Scientist: The target is small ribosomal subunit protein uS7 from bacteria, with this sequence: MAKKGSGYGPRGGDFRYNDEAVARLINAIMLDGKKVVATKIVYDAFDIIANKVEGGDALEVFRKAMGNVAPLVEVRSKRVGGATYQIPMEVPASRRTALAFRWIKQFAARRGGRSMAEKLAAELLDASNEQGASVKKRDEVHRMAEANKAFAHFRF

The starting design is this minibinder: SVNEKFSAEEALEVLLYFMILDEKDEKKLKEIFKKSGKEEISASEVADLFEKNGALDIFEKFLKNLYPGGEFSDKEIKELMKDGVVAFYEQYNQ

In silico complex, binder last:
Amino acid sequence: MAKKGSGYGPRGGDFRYNDEAVARLINAIMLDGKKVVATKIVYDAFDIIANKVEGGDALEVFRKAMGNVAPLVEVRSKRVGGATYQIPMEVPASRRTALAFRWIKQFAARRGGRSMAEKLAAELLDASNEQGASVKKRDEVHRMAEANKAFAHFRF
Amino acid sequence: SVNEKFSAEEALEVLLYFMILDEKDEKKLKEIFKKSGKEEISASEVADLFEKNGALDIFEKFLKNLYPGGEFSDKEIKELMKDGVVAFYEQYNQ
Repeated sequence: MAKKGSGYGPRGGDFRYNDEAVARLINAIMLDGKKVVATKIVYDAFDIIANKVEGGDALEVFRKAMGNVAPLVEVRSKRVGGATYQIPMEVPASRRTALAFRWIKQFAARRGGRSMAEKLAAELLDASNEQGASVKKRDEVHRMAEANKAFAHFRF
Repeated sequence: SVNEKFSAEEALEVLLYFMILDEKDEKKLKEIFKKSGKEEISASEVADLFEKNGALDIFEKFLKNLYPGGEFSDKEIKELMKDGVVAFYEQYNQ
């Protein structure tokens, strides 16, 4: 059944694309409950993306970026017998998207540029092409998990 | 086996893949392998190469990522490196 369209929520899409992931990006960007400001940042970023890609499909760029940034595995610290170990674990689906939003926001904000919309657009474009700091972070997380798997037979 | 030889080029590639080095350490590791002149190398020889070139600290950084708060002597680092290089090679080629 169709979802309520009032923004982020288990059933809510954003008002422009009626897309739940875009609504969640708006919420991830939001500061101090200022949803109108976050909405403008995201939609301005999508407009910038649309002007830079053939066919103008910013939503496709965003979806590809999210897929490229979302990690499948990570290491988690666990206590066993008073010792702390780094254990490779599959990332649950909800955490995959949460980490992708966090990294995209974080690394977009660290870019040079004039506005958050320009920085977010640049990060999303790079991520959609398997480039940029968010994808590099995902790669590092995955390689660390692989290294931990390779050392699974050793103990100190 | 820690004495089994494999391509030195592959050994370097495997180490760079799993250890996730910063640019300085990556450059140092590449120079160490190039200076060695070896076309084939065993895990034992990799550990010796690191020790001879003062690079055990590079592998120690990786070990501390796996085992936070761990303390390792040079002897322990070499022993773990021998087994670790074999494990990396096997994992990489799966």

Colleague: All structures and binding effects here are computed predictions, not experimental measurements.

Scientist: What happens on swapping alanine 87 to glutamate, in the binder's fifth helix?

Colleague: Predicted binding is weaker. Ala87 sits against the target's Ala150 and Phe154, whereas the glutamate variant has no reliably modelled bound position. A longer, charged side chain probably fits poorly on that nonpolar patch. Alanine stays.

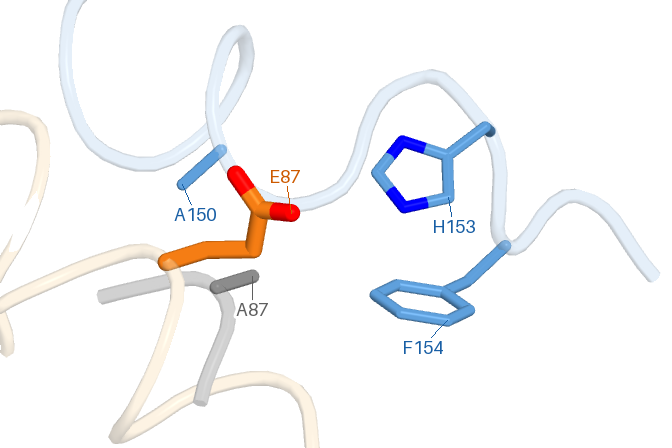
Alanine 87 to glutamate, with the old side chain in gray, the new one in orange, and target residues Ala150, His153 and Phe154 in blue. In every panel, a dashed line is a polar contact in that particular model; only those that persist from model to model count as bonds in the text.

Scientist: What about its neighbour, phenylalanine 88 to isoleucine?

Colleague: Predicted binding is about the same. Phe88 touches the target's Ala147, Ala150 and Phe151, while isoleucine reaches only Phe151. Elsewhere, binder Leu66 picks up target Ala147, which may compensate, and binder Ile20 loses target Met144. The swap is not kept.

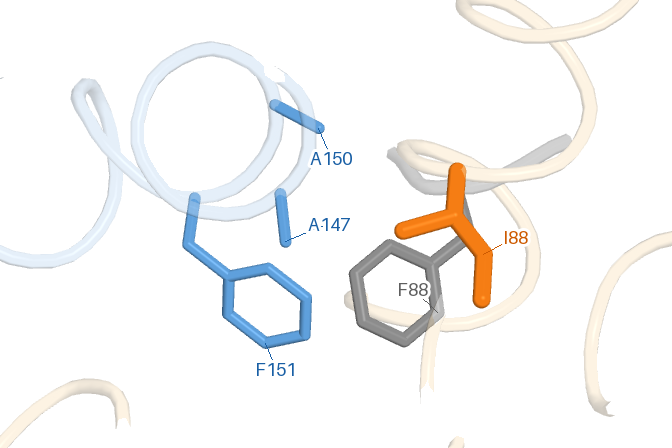
Phenylalanine 88 to isoleucine, with target Ala147, Ala150 and Phe151.

Scientist: How does alanine 87 to isoleucine fare?

Colleague: It is predicted to bind worse. Alanine's fit against target Ala150 and Phe154 gives way to an uncertain binding arrangement. Since both a nonpolar and a charged replacement do poorly, size is the likely problem.

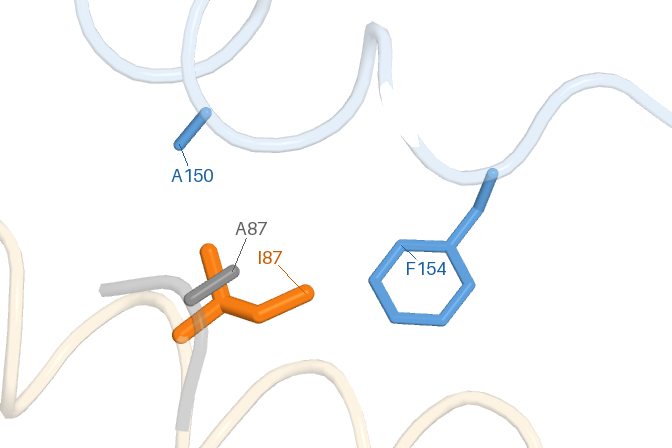
Alanine 87 to isoleucine, with target Ala150 and Phe154.

Scientist: And tyrosine 67 to tryptophan, in the loop after the binder's fourth helix?

Colleague: That leaves predicted binding essentially unchanged. Tyr67 lies against the target's Tyr85 and Phe156. Tryptophan keeps Phe156 and exchanges Tyr85 for Phe151, apparently an even trade of aromatic partners. Tyrosine stays.

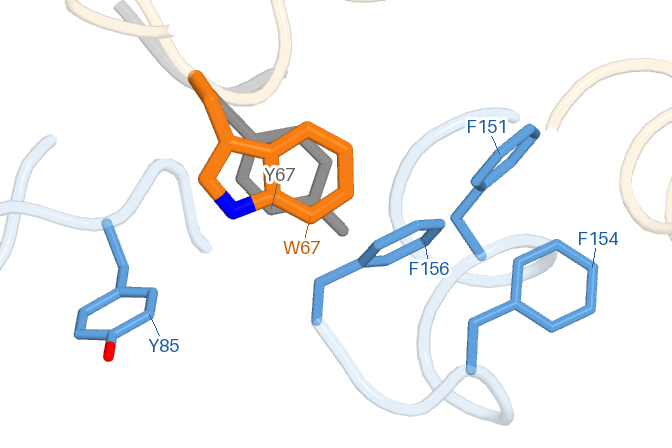
Tyrosine 67 to tryptophan, with target Tyr85, Phe151, Phe154 and Phe156.

Scientist: In the binder's first helix, what does phenylalanine 18 to methionine do?

Colleague: This variant is expected to be a weaker binder. Phe18 rests on the target's Glu146 and Ala147, and with methionine the complex cannot be modelled with confidence. The rigid ring may supply a flat surface that a flexible chain cannot. Phe18 is retained.

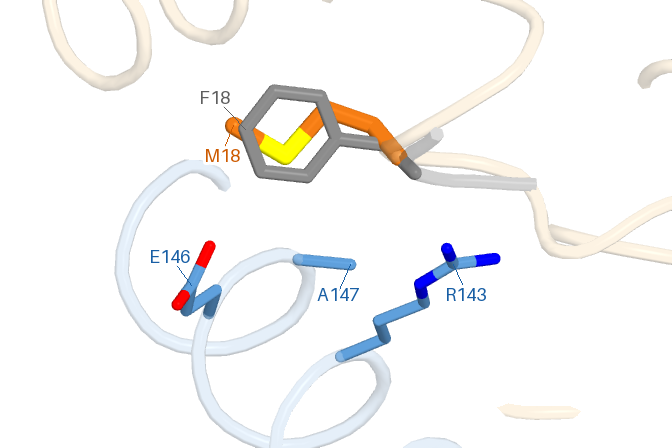
Phenylalanine 18 to methionine, with target Arg143, Glu146 and Ala147.

Scientist: Back in the binder's loop, what about tyrosine 67 to methionine?

Colleague: It is predicted to bind about as well. Methionine preserves the contacts with target Tyr85 and Phe156, and the backbone of binder Tyr17 gains a hydrogen bond to target Arg143. A ring seems dispensable at position 67, but the swap is not carried forward.

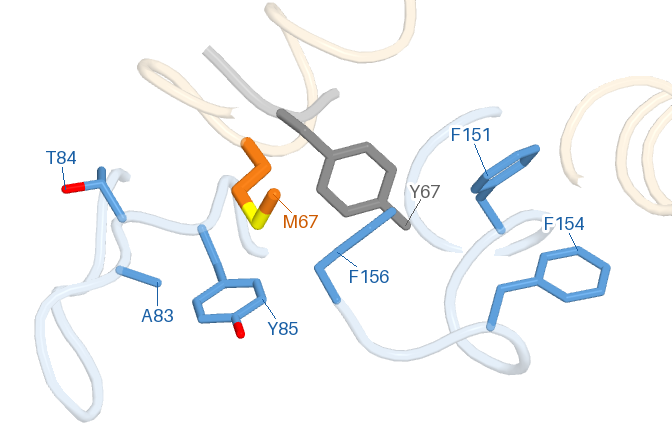
Tyrosine 67 to methionine, with target residues including Tyr85, Phe151, Phe154 and Phe156.

Scientist: What comes of asparagine 65 to lysine, in the binder's fourth helix?

Colleague: Predicted binding is improved. Both residues touch the target's Met144, so the contacts alone do not explain the gain. Lysine's long hydrocarbon stretch might lie more comfortably along methionine than a short amide does. The Lys65 variant becomes the best design so far.

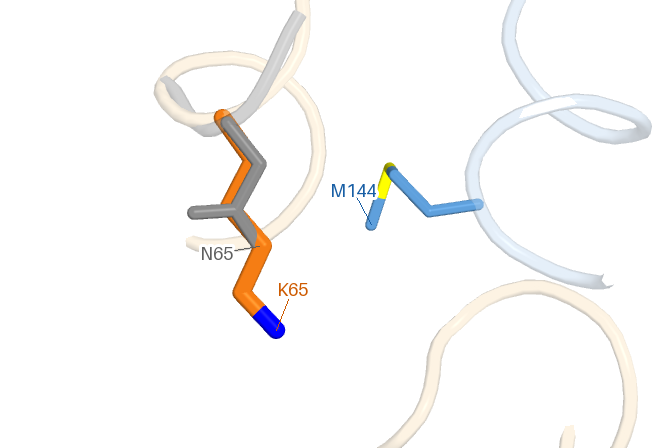
Asparagine 65 to lysine, with target Met144.

Scientist: With Lys65 in the binder, how does phenylalanine 88 to valine compare?

Colleague: Predicted binding is reduced. Valine keeps target Phe151 but loses Ala147 and Ala150. Binder Leu66 gains contact with target Ala147, while binder Ala87 loses target Ala150. The small side chain may leave this stretch of target helix less well covered. Phe88 stays.

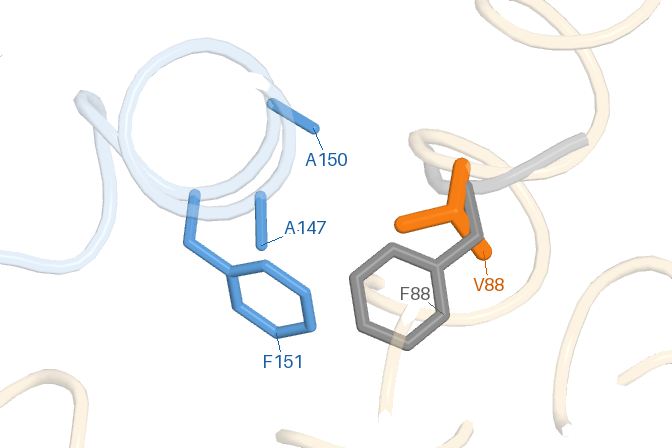
Phenylalanine 88 to valine, with target Ala147, Ala150 and Phe151.

Scientist: And aspartate 83 to histidine, in the binder's fifth helix?

Colleague: That variant is expected to be a stronger binder. The partner is the target's Phe154 both before and after. A plausible reason for the gain is that histidine's ring suits an aromatic neighbour better than a negatively charged carboxylate does. His83 joins Lys65 in the best design so far.

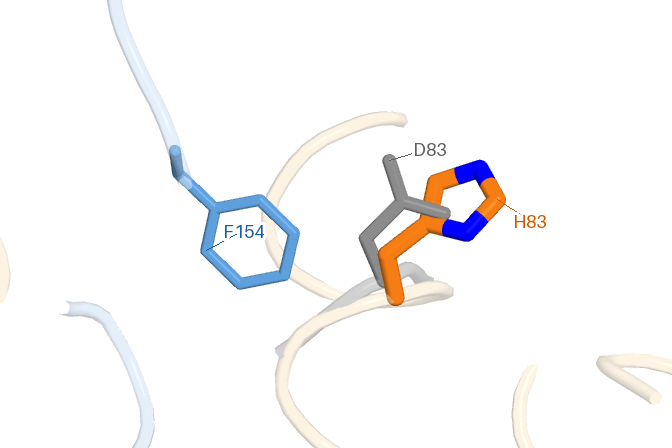
Aspartate 83 to histidine, with target Phe154.

Scientist: What does lysine 65 to histidine do to that design?

Colleague: Predicted binding is much weaker. In the best design so far, Lys65 touches target Met144, and its backbone forms a hydrogen bond to target Gln86. Histidine keeps Met144 but lacks that bond, and the bond from binder Tyr17's backbone to target Arg143 also goes. With asparagine also behind lysine, the position seems to favor length, flexibility or positive charge. Lys65 remains.

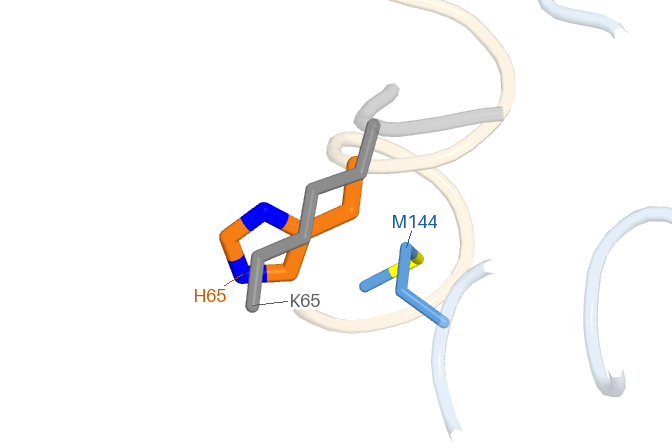
Lysine 65 to histidine, with target Met144.

Scientist: Next to it in the binder, what about leucine 66 to arginine?

Colleague: The variant is predicted to bind worse. Arginine keeps leucine's contacts with target Asn148 and Phe151, and adds hydrogen bonds to Asn148 and the backbone of target Gln86. Those bonds may not repay the cost of drawing a charged group out of water and placing it beside a nonpolar ring. Leucine is kept.

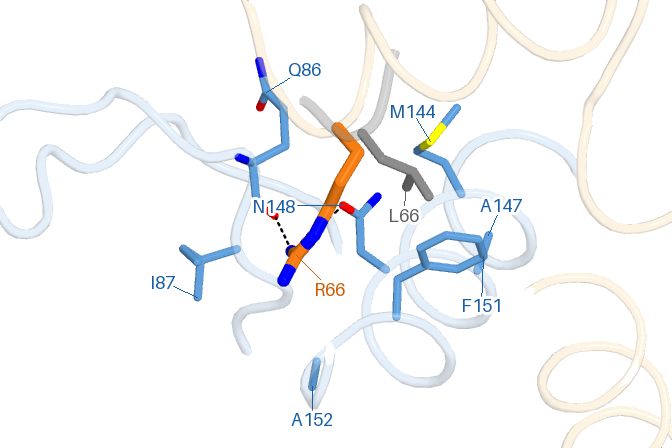
Leucine 66 to arginine, with target residues including Gln86, Ala147, Asn148 and Phe151.

Scientist: How does phenylalanine 88 to valine fare now that the binder also carries His83?

Colleague: This time predicted binding is roughly unchanged. Valine again reaches only target Phe151, but binder Ala87 does not lose target Ala150, which might account for the milder result. Binder Tyr17 does lose its backbone bond to target Arg143, and binder Ile20 its contact with target Met144. The same swap can evidently fare differently in different designs. It is not adopted.

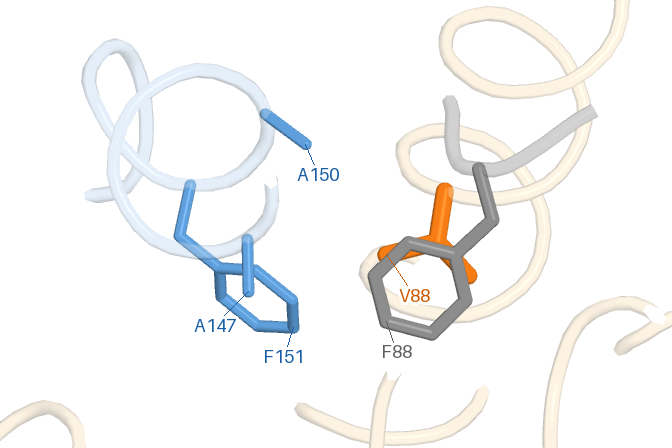
Phenylalanine 88 to valine, beside target Ala147, Ala150 and Phe151.

Scientist: What about glycine 84 to phenylalanine, in the same binder helix?

Colleague: It is expected to be a far weaker binder. Gly84 only grazes the target's Phe151 and Phe154, and the variant yields no dependable placement on the target. Having no side chain probably lets the helix approach those rings closely, leaving no room for added bulk. Glycine stays.

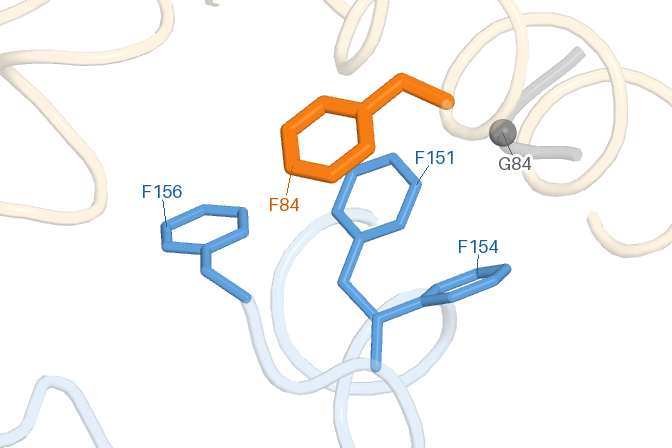
Glycine 84 to phenylalanine, with target Phe151, Phe154 and Phe156.

Scientist: And tyrosine 67 to leucine, in the binder's loop?

Colleague: Predicted binding is reduced. In the best design so far, Tyr67 touches target Phe156 and forms a hydrogen bond to the backbone of target Phe154. Leucine keeps only the Phe156 contact, and binder Pro68 loses target Gln86. Methionine was tolerated earlier without a hydroxyl, so leucine's shorter, branched shape may matter more than the missing bond. Tyr67 remains.

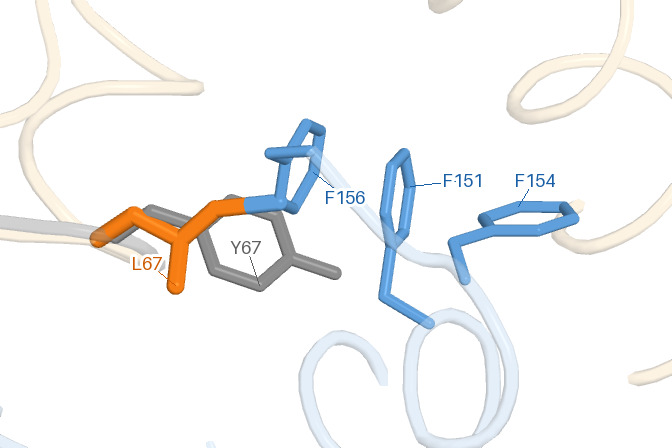
Tyrosine 67 to leucine, with target Phe151, Phe154 and Phe156.

Scientist: What happens with phenylalanine 88 to leucine?

Colleague: Predicted binding is much stronger, and the swap is kept. Leucine gives up target Ala150 but holds Ala147 and Phe151, whereas isoleucine and valine hold only Phe151. Binder Tyr17 loses its backbone bond to target Arg143, and binder Ile20 loses target Arg143 and Met144, so the contacts do not explain so large a gain. Leucine may fit more easily than the bulky ring, and it generally suits a helix better than isoleucine or valine, which branch next to the backbone.

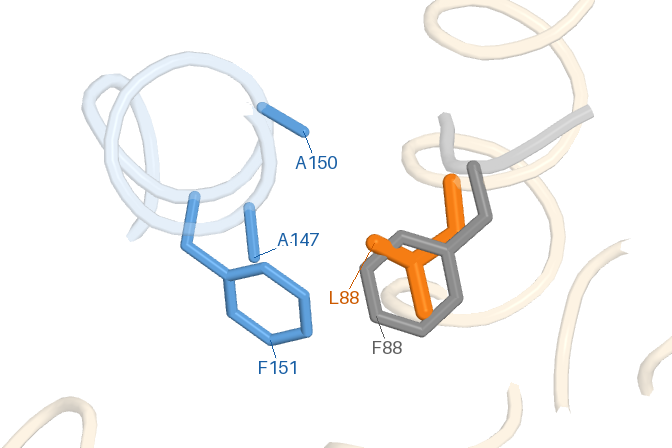
Phenylalanine 88 to leucine, with target Ala147, Ala150 and Phe151.

Scientist: Which design is best overall?

Colleague: The one combining asparagine 65 to lysine, aspartate 83 to histidine and phenylalanine 88 to leucine. It is predicted to bind far better than the start, with a confidently modelled interface. Its sequence is: SVNEKFSAEEALEVLLYFMILDEKDEKKLKEIFKKSGKEEISASEVADLFEKNGALDIFEKFLKKLYPGGEFSDKEIKELMKHGVVALYEQYNQ

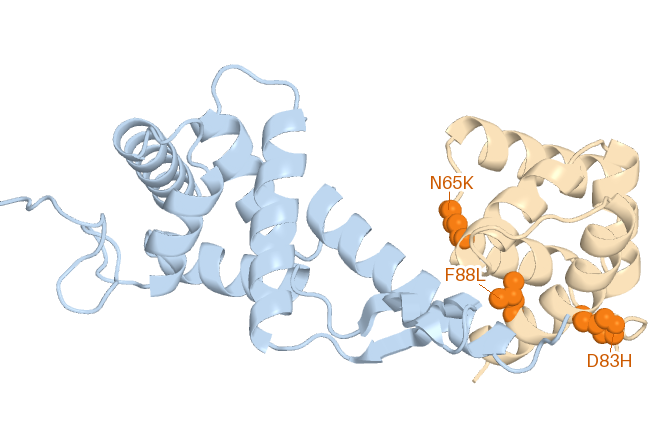
The whole final complex, with the target in pale blue, the binder in pale orange and the side chains that differ from the start as orange spheres.

Scientist: So what does this target want from a binder?

Colleague: The predictions favor closely fitted, mostly nonpolar coverage of the target helix around Ala147, Ala150 and Phe151, and of the loop bearing Phe154 and Phe156. Binder Phe18, Phe62, Leu66, Ala87 and Leu88 cover that helix, while His83 meets target Phe154, and binder Tyr67, Phe72 and Leu80 gather around target Phe156. Binder Tyr17 adds a hydrogen bond to target Glu146.

On the binder, the predictions favor leucine at 88, lysine at 65, histidine over aspartate at 83, and phenylalanine over methionine at 18. Position 67 accepts tyrosine, tryptophan or methionine, but does less well with leucine. They argue against bulk at Gly84 and Ala87, against histidine at 65, and against arginine at 66, even though it adds hydrogen bonds.